Seven-day-old ideas aside, here is a nanobody against DmX-like protein 2

The target is DmX-like protein 2 from Sarcoptiformes, possibly a single domain of it: MQCHSKTASDFTFLGASSLVMTAGQSADHKNIALWDTLLPQKKCLVTSFACHEHSGASAILYAPLNQLLITGGKKGDVFVFDMRQRVQRDRFQAHESAVKCMALDPGEEFFVTGSADGDIKVWGLGAVRILFYSFPGEHSRSTLFRNIGMGVSHLYVDQNGRLFSCGADGSMKFRQLPDRGINNIINTI

The starting nanobody, numbered sequentially along its chain, is: QVQLVESGGGLAQAGGSLRLSCAASGRLSSDYITAWFRQPPGKEREFVAAGAWSDGSTYYADSVKGRFTISRDNAKNTVYLQMNSLKPEDTAVYYCAAEESKGYLNIRSADYWGQGTQVTVSS

This is the structural model for those sequences.
Amino acid sequence: MQCHSKTASDFTFLGASSLVMTAGQSADHKNIALWDTLLPQKKCLVTSFACHEHSGASAILYAPLNQLLITGGKKGDVFVFDMRQRVQRDRFQAHESAVKCMALDPGEEFFVTGSADGDIKVWGLGAVRILFYSFPGEHSRSTLFRNIGMGVSHLYVDQNGRLFSCGADGSMKFRQLPDRGINNIINTI
Amino acid sequence: QVQLVESGGGLAQAGGSLRLSCAASGRLSSDYITAWFRQPPGKEREFVAAGAWSDGSTYYADSVKGRFTISRDNAKNTVYLQMNSLKPEDTAVYYCAAEESKGYLNIRSADYWGQGTQVTVSS
Repeated sequence: MQCHSKTASDFTFLGASSLVMTAGQSADHKNIALWDTLLPQKKCLVTSFACHEHSGASAILYAPLNQLLITGGKKGDVFVFDMRQRVQRDRFQAHESAVKCMALDPGEEFFVTGSADGDIKVWGLGAVRILFYSFPGEHSRSTLFRNIGMGVSHLYVDQNGRLFSCGADGSMKFRQLPDRGINNIINTI
Repeated sequence: QVQLVESGGGLAQAGGSLRLSCAASGRLSSDYITAWFRQPPGKEREFVAAGAWSDGSTYYADSVKGRFTISRDNAKNTVYLQMNSLKPEDTAVYYCAAEESKGYLNIRSADYWGQGTQVTVSS
């Protein structure tokens, strides 16, 4: 099934449903698309969104409890869409390089972005954009090496608030994120 | 250049209320994120509340959620923090802050800061 005219980079399910969101790069800049997989190919496209217009979308998350769609772009930008109101809520520059992957806190209090530079950032999940943690260079290689890796390859947050990551440095790392209370966040940066 | 001036601090009893005001001067676009931080005695400054005024959305630290409310009066270019059900642990110097340049608020920093106003809650 052709989802995007140039590339298809990521997808997510909308809960336990037949609905799938795809992220990629299309010539018309509708880089996010919603599909109903129970419908025939000629009728399966439900809607699409224009975002990340010149670089394409590279990562996508859906937060079902808050009904938020979060998209990451190849220029390091992030969009947040309110799926109830069908409007763009937020846009901000999360990284200076591509957003390679994202992960959602199961309790939907935060989400995590990983970049091509190997940086990891933890963001509050809400209308106000708050950076809780920054872990620069977590999966980067030294600038002394000519083959700088592709940064963070995968992220996962478990039910206990542990963040697991892997990347181009050949490592897999995990850490216990502190209590999501704001006071503890300040003390761990 | 934006200057921020807090007022409304003082003494309160546990269970009481106070309302802090933050008057902004200079240019203040609708894209600013404004926030309140506080510094309890002998502790580091911590985040309290934030508001994004382009859409009126708000975010609160867990320790104040349900008790404190951030709001803005567009006509007066003033941000408020309504503090209800005060506790002795709310005792701190409260700072008004604004973020313009990054498009997000780092939990520890902002572009502009007020001088702070003392809030003391007795038991």

All structures and binding effects described here are predicted by computer rather than measured in a lab.

What does I107->L + A110->P do in the binder's CDR3? I107 rests against target I130, F132, I182 and I186 and shares a backbone hydrogen bond with target L131, while A110 has no lasting contact. The pair is expected to enhance affinity and is carried forward. L107 keeps those contacts except I182, and binder Y104 and L105 now reach target F92 and I130, respectively. P110 stays off the target but may stiffen the loop. Neither swap can take the credit alone.

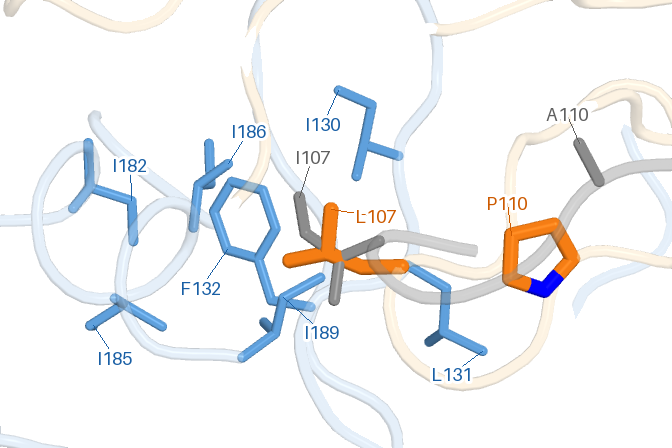
I107->L + A110->P near target I130, L131 and F132, with old side chains gray, new ones orange and target residues blue. Each close-up shows one of several predicted models, with close polar atoms joined by dashes; a bond that most other predictions lack is treated as absent in the text.

How does L28->I fare in CDR1, where the leucine has no regular contact with the target? It is predicted to diminish binding and is dropped. Isoleucine makes no contact either, yet binder I33 and A52 lose target V128, and binder F47 loses target I130. The effect appears indirect, perhaps because a side chain branched near the backbone reshapes the loop.

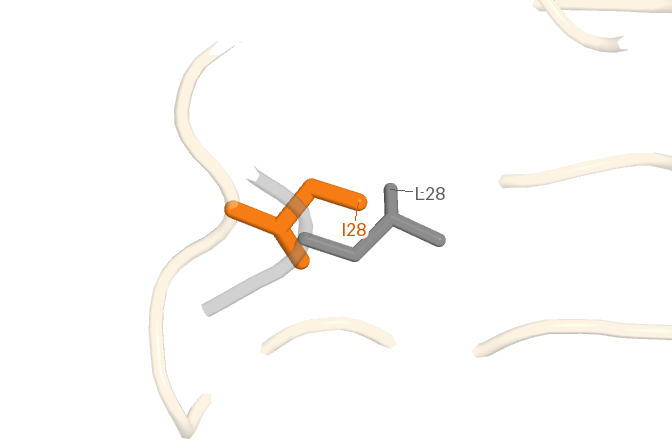
L28->I, with the old binder laid onto the new pose and no target residue close enough to draw.

What about A52->K + R108->W? In CDR2, A52 touches target V128, and in CDR3, R108 lies against target Y133 and I189. The prediction is essentially level, so neither swap is kept. K52 forms a salt bridge with target D90, while W108 retains the arginine's partners and hydrogen-bonds to the backbone of target F132. These extra contacts add up to no net benefit.

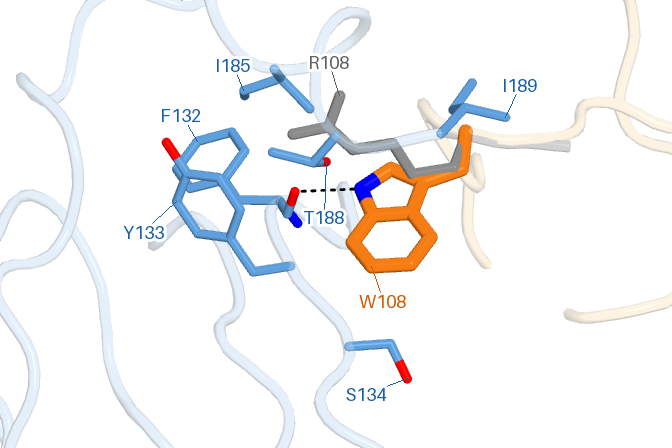
R108->W beside target F132, Y133 and I189.

Where does Y104->K + L107->F lead? Binder Y104 nestles among target F92, W123, R129 and L131, and L107, also in CDR3, meets target I130, L131, F132 and I186. This trial is a large predicted loss, and the variant cannot be placed reliably on the target. Lysine brings a positive charge into a mostly greasy patch that already includes an arginine, and phenylalanine may crowd its neighbors. Either could be responsible.

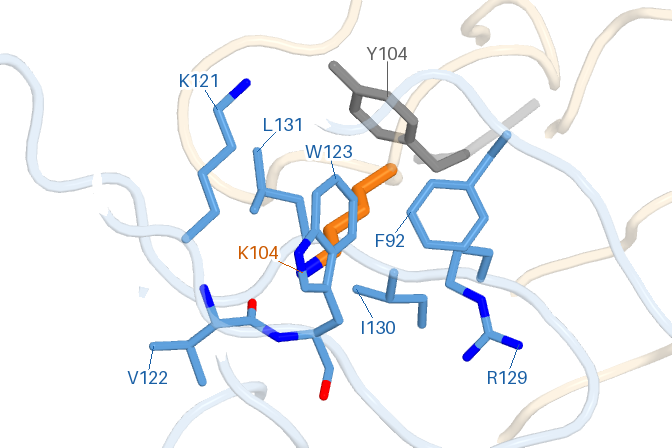
Y104->K overlaid on the earlier design's pose, near target F92, W123 and R129.

How does the prediction treat Y104->H + L105->M? Next to the tyrosine's patch, binder L105 touches target I130 and forms backbone hydrogen bonds with target R129 and L131. The pair comes out far behind, with no trustworthy arrangement of the complex. Histidine is smaller and more polar than tyrosine, and methionine is floppier than leucine, so both might unsettle the stretch of CDR3 that pairs with the target's strand.

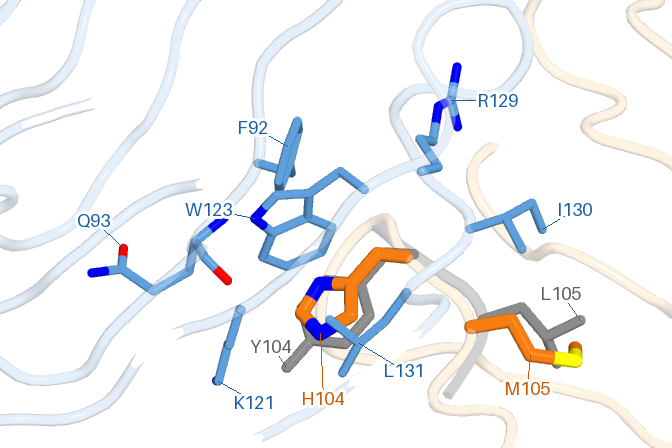
Y104->H + L105->M near target F92, W123, R129 and L131.

What happens with Y104->W + R108->I? These CDR3 swaps replace the ring that meets target F92 and W123 and the arginine that meets target Y133 and I189. Together they are expected to reduce affinity sharply, and the binder's position becomes uncertain. Tryptophan may be too bulky for the tyrosine's place, though the isoleucine could also contribute.

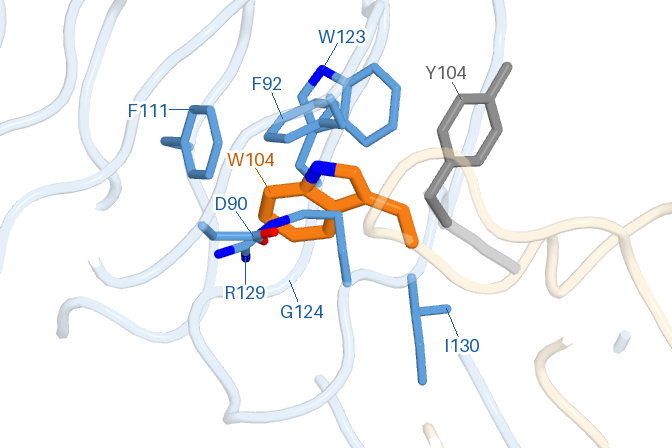
Y104->W overlaid on the earlier design's pose, near target F92, W123 and R129.

Does N106->D make a difference? This CDR3 asparagine only grazes target L131. Predicted binding is about unchanged, and the swap is left out. Aspartate sits more closely against L131 but gains no charged partner. Its similar size and shape probably explain why it is tolerated.

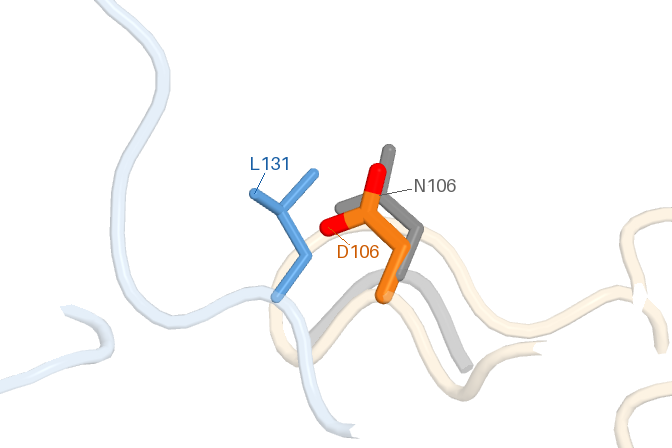
N106->D next to target L131.

And N106->L + R108->S? The first swap changes that light contact with target L131, and the second shortens the side chain lying on target Y133 and I189. The result is a steep predicted loss, with no dependable pose to inspect. Asparagine and aspartate can adopt backbone shapes that leucine finds costly, so the loop may need such a residue at binder position 106. The serine's share is unknown.

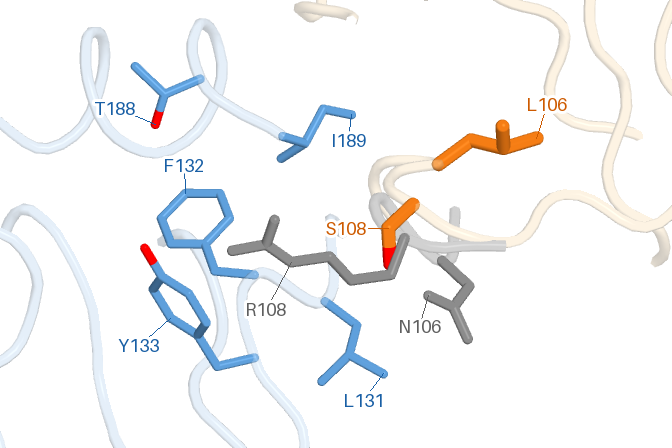
N106->L + R108->S overlaid on the earlier design's pose, near target L131, Y133 and I189.

What does A52->K do by itself, replacing the CDR2 alanine that touches target V128? It comes out ahead in the prediction and joins the best design so far. The lysine keeps the V128 contact while its charged tip forms a salt bridge with target D90, a plausible source of the gain. In hindsight, R108->W seems to have offset this benefit when the two came together.

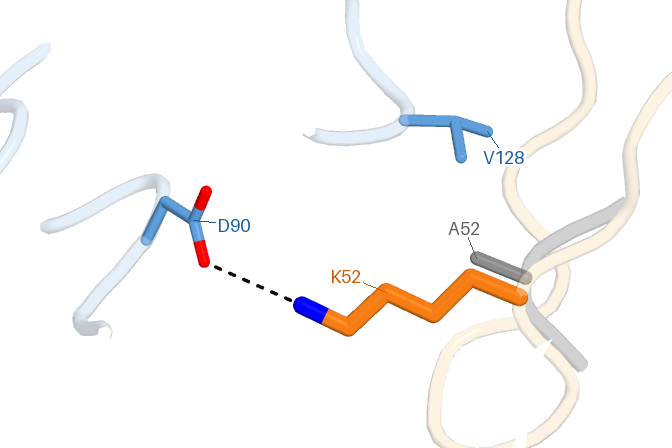
A52->K with target D90 and V128.

How much does Y104->F matter? It removes only the hydroxyl from the binder ring that sits among target F92, W123, R129 and L131. The swap is predicted to diminish binding severely, and no convincing pose remains. Every variant lacking this tyrosine has fared badly, and here it is the sole change. The hydroxyl therefore seems important, although the modelled contacts show no hydrogen bond that would explain why.

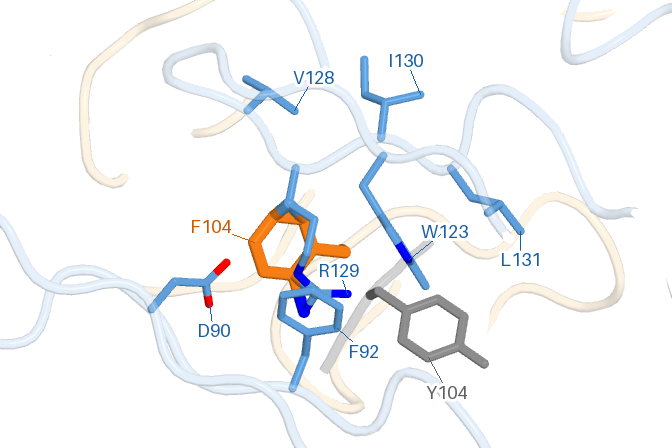
Y104->F among target F92, W123, R129 and L131.

What comes of G56->D + Y59->Q in CDR2? G56 makes no stable contact, while Y59 leans on target V128, I130 and I186. The pair is predicted to boost binding, and both swaps stay. Q59 touches target G126 and V128 and hydrogen-bonds to the backbone of target A127 and V128. An amide plausibly suits the exposed backbone of this loop better than a large ring does. D56 remains clear of the target, and its role is unresolved.

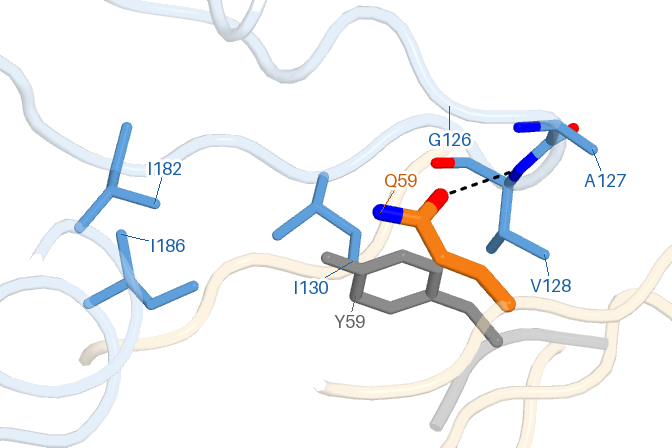
Y59->Q beside target G126, A127 and V128.

How does S57->R + R108->N turn out? S57 in CDR2 touches target A127, and R108 in CDR3 now only skims target T188 and I189. This is a predicted gain, and both swaps enter the best design so far. R57 forms a second salt bridge to target D90 and hydrogen-bonds to the backbone of target R89 and A127, despite the like charge of target R129 nearby. N108 just brushes target F132 and R180.

The binder also shifts: its K52 leaves target V128, its Q59 reaches target I182, and its framework residue D62 forms a backbone hydrogen bond with target G181. The arginine's bonds offer the more obvious explanation, but the trial does not separate the swaps.

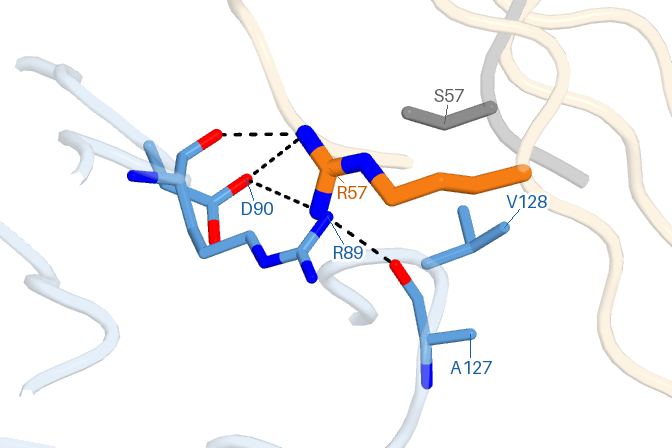
S57->R with target R89, D90 and A127.

What is the effect of R57->S + L107->T? Binder R57 holds target R89, D90 and A127, while binder L107 covers target I130, F132, R180 and I182. The variant falls far behind in the prediction. Serine hardly reaches target A127 and V128. Threonine hydrogen-bonds to the backbone of target L131 and F132 but gives up I130, R180 and I182. The pose moves, and binder F47 and Q59 lose target I182 too. The new polar contacts apparently cannot replace a salt bridge and this much hydrophobic contact.

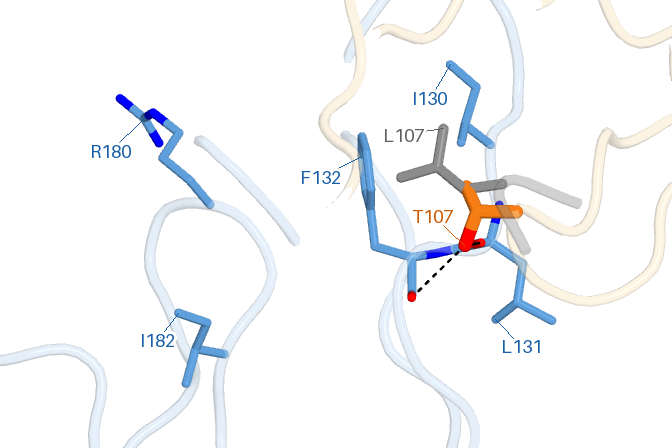
L107->T near target I130, L131, F132 and I182.

What if L107->I is the only swap at that CDR3 site over target I130, F132, R180 and I182? Expected affinity holds roughly steady, and leucine stays. Isoleucine keeps I130, F132 and the backbone bond to target L131. It loses R180 and I182, while binder N108 gains a hydrogen bond to the F132 backbone. Either branched hydrophobic residue seems to serve in this design.

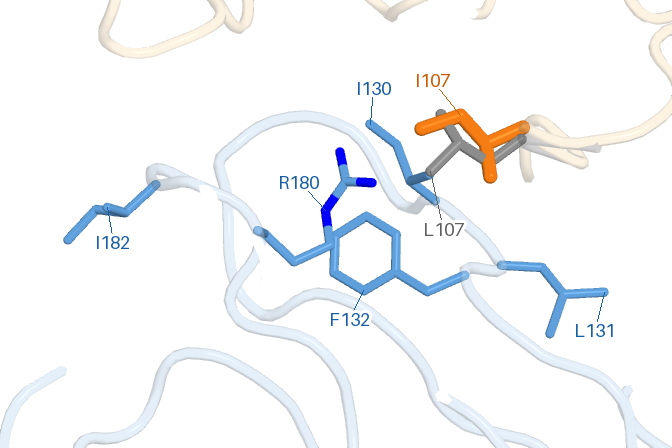
L107->I near target I130, F132, R180 and I182.

Where does A50->N + R57->M leave CDR2? A50 sits at the edge of contact with target V128, and R57 bonds to target R89, D90 and A127. The pair is expected to reduce affinity greatly, and the modelled placement is unreliable. Methionine has much of arginine's length but neither its charge nor its hydrogen-bond donors. Asparagine may also be too large or polar beside the valine, so the cause is unsettled.

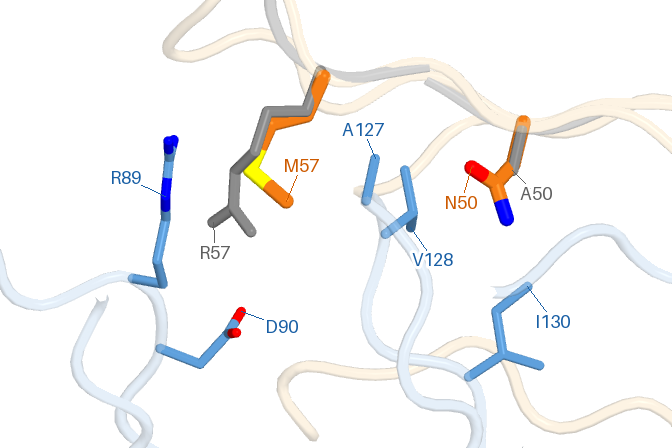
A50->N + R57->M overlaid on the earlier design's pose, near target D90, A127 and V128.

What does Q59->Y do at this stage? The CDR2 glutamine touches target G126, V128 and I182 and hydrogen-bonds to the backbone of target A127, V128 and N183. Restoring tyrosine is a predicted loss, so glutamine remains. The ring contacts G126, V128 and I130 but makes none of those bonds. The pose shifts as well, taking binder D62 away from target G181 and N183. This single swap supports the idea that the amide helps tie the two target loops to the binder.

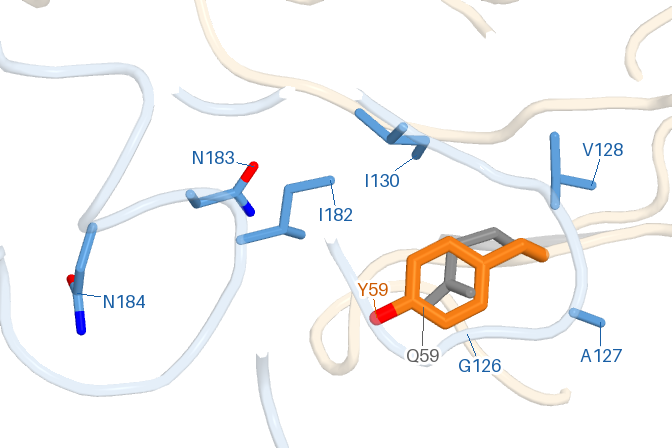
Q59->Y near target A127, V128, I130 and N183.

How does K102->I + N108->R play out in CDR3? K102 lightly touches target R91 and F92, and N108 is similarly marginal at target F132 and R180. The pair comes out behind in the prediction and is not kept. I102 makes only faint contact with target F92 and Q93, while R108 lies against target Y133 and hydrogen-bonds to it. However, binder Q59 loses target I182 and binder D62 loses target G181, which may outweigh the new bond.

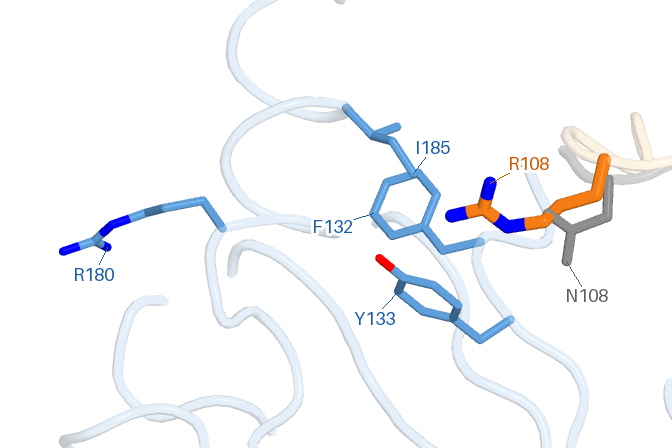
N108->R near target F132, Y133 and R180.

The best design overall carries A52->K + G56->D + S57->R + Y59->Q + I107->L + R108->N + A110->P. It is predicted to bind far better than the start, with a confidently modelled interface, and its sequence is: QVQLVESGGGLAQAGGSLRLSCAASGRLSSDYITAWFRQPPGKEREFVAAGKWSDDRTQYADSVKGRFTISRDNAKNTVYLQMNSLKPEDTAVYYCAAEESKGYLNLNSPDYWGQGTQVTVSS

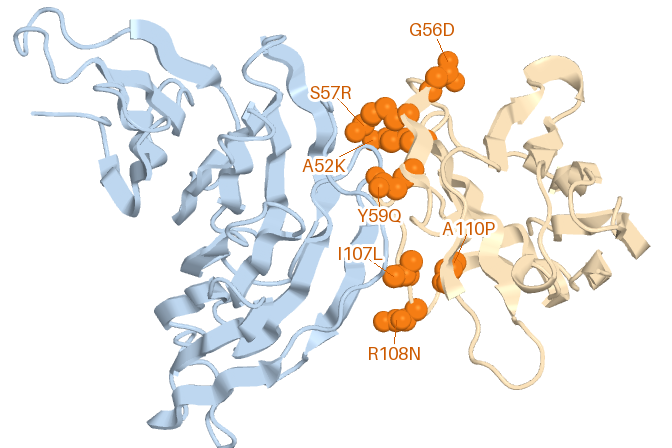
The whole final complex, with the target pale blue, the binder pale orange and side chains that differ from the start as orange spheres.

The predictions favor a binder whose CDR3 pairs with the target backbone at R129 and L131 through binder positions 105 and 107. They favor tyrosine specifically at 104, against target F92 and W123, and leucine or isoleucine at 107, over target I130 and F132. Asparagine or aspartate suits binder position 106, while 108 needs little direct contact. In CDR2, they favor long, positively charged side chains at 52 and 57 to meet target D90, and glutamine at 59 to bond with exposed loop backbone. Binder I33 and F47 add hydrophobic contact with target V128, I130 and I182, and binder D62 holds target G181 and N183.

The predictions argue against replacing binder Y104, even with phenylalanine, and against isoleucine at 28 or tyrosine at 59. Removing binder R57 also looks risky, though it was only tried alongside other swaps. Above all, they discourage gaining a local contact at the cost of the wider set that holds the binder in place.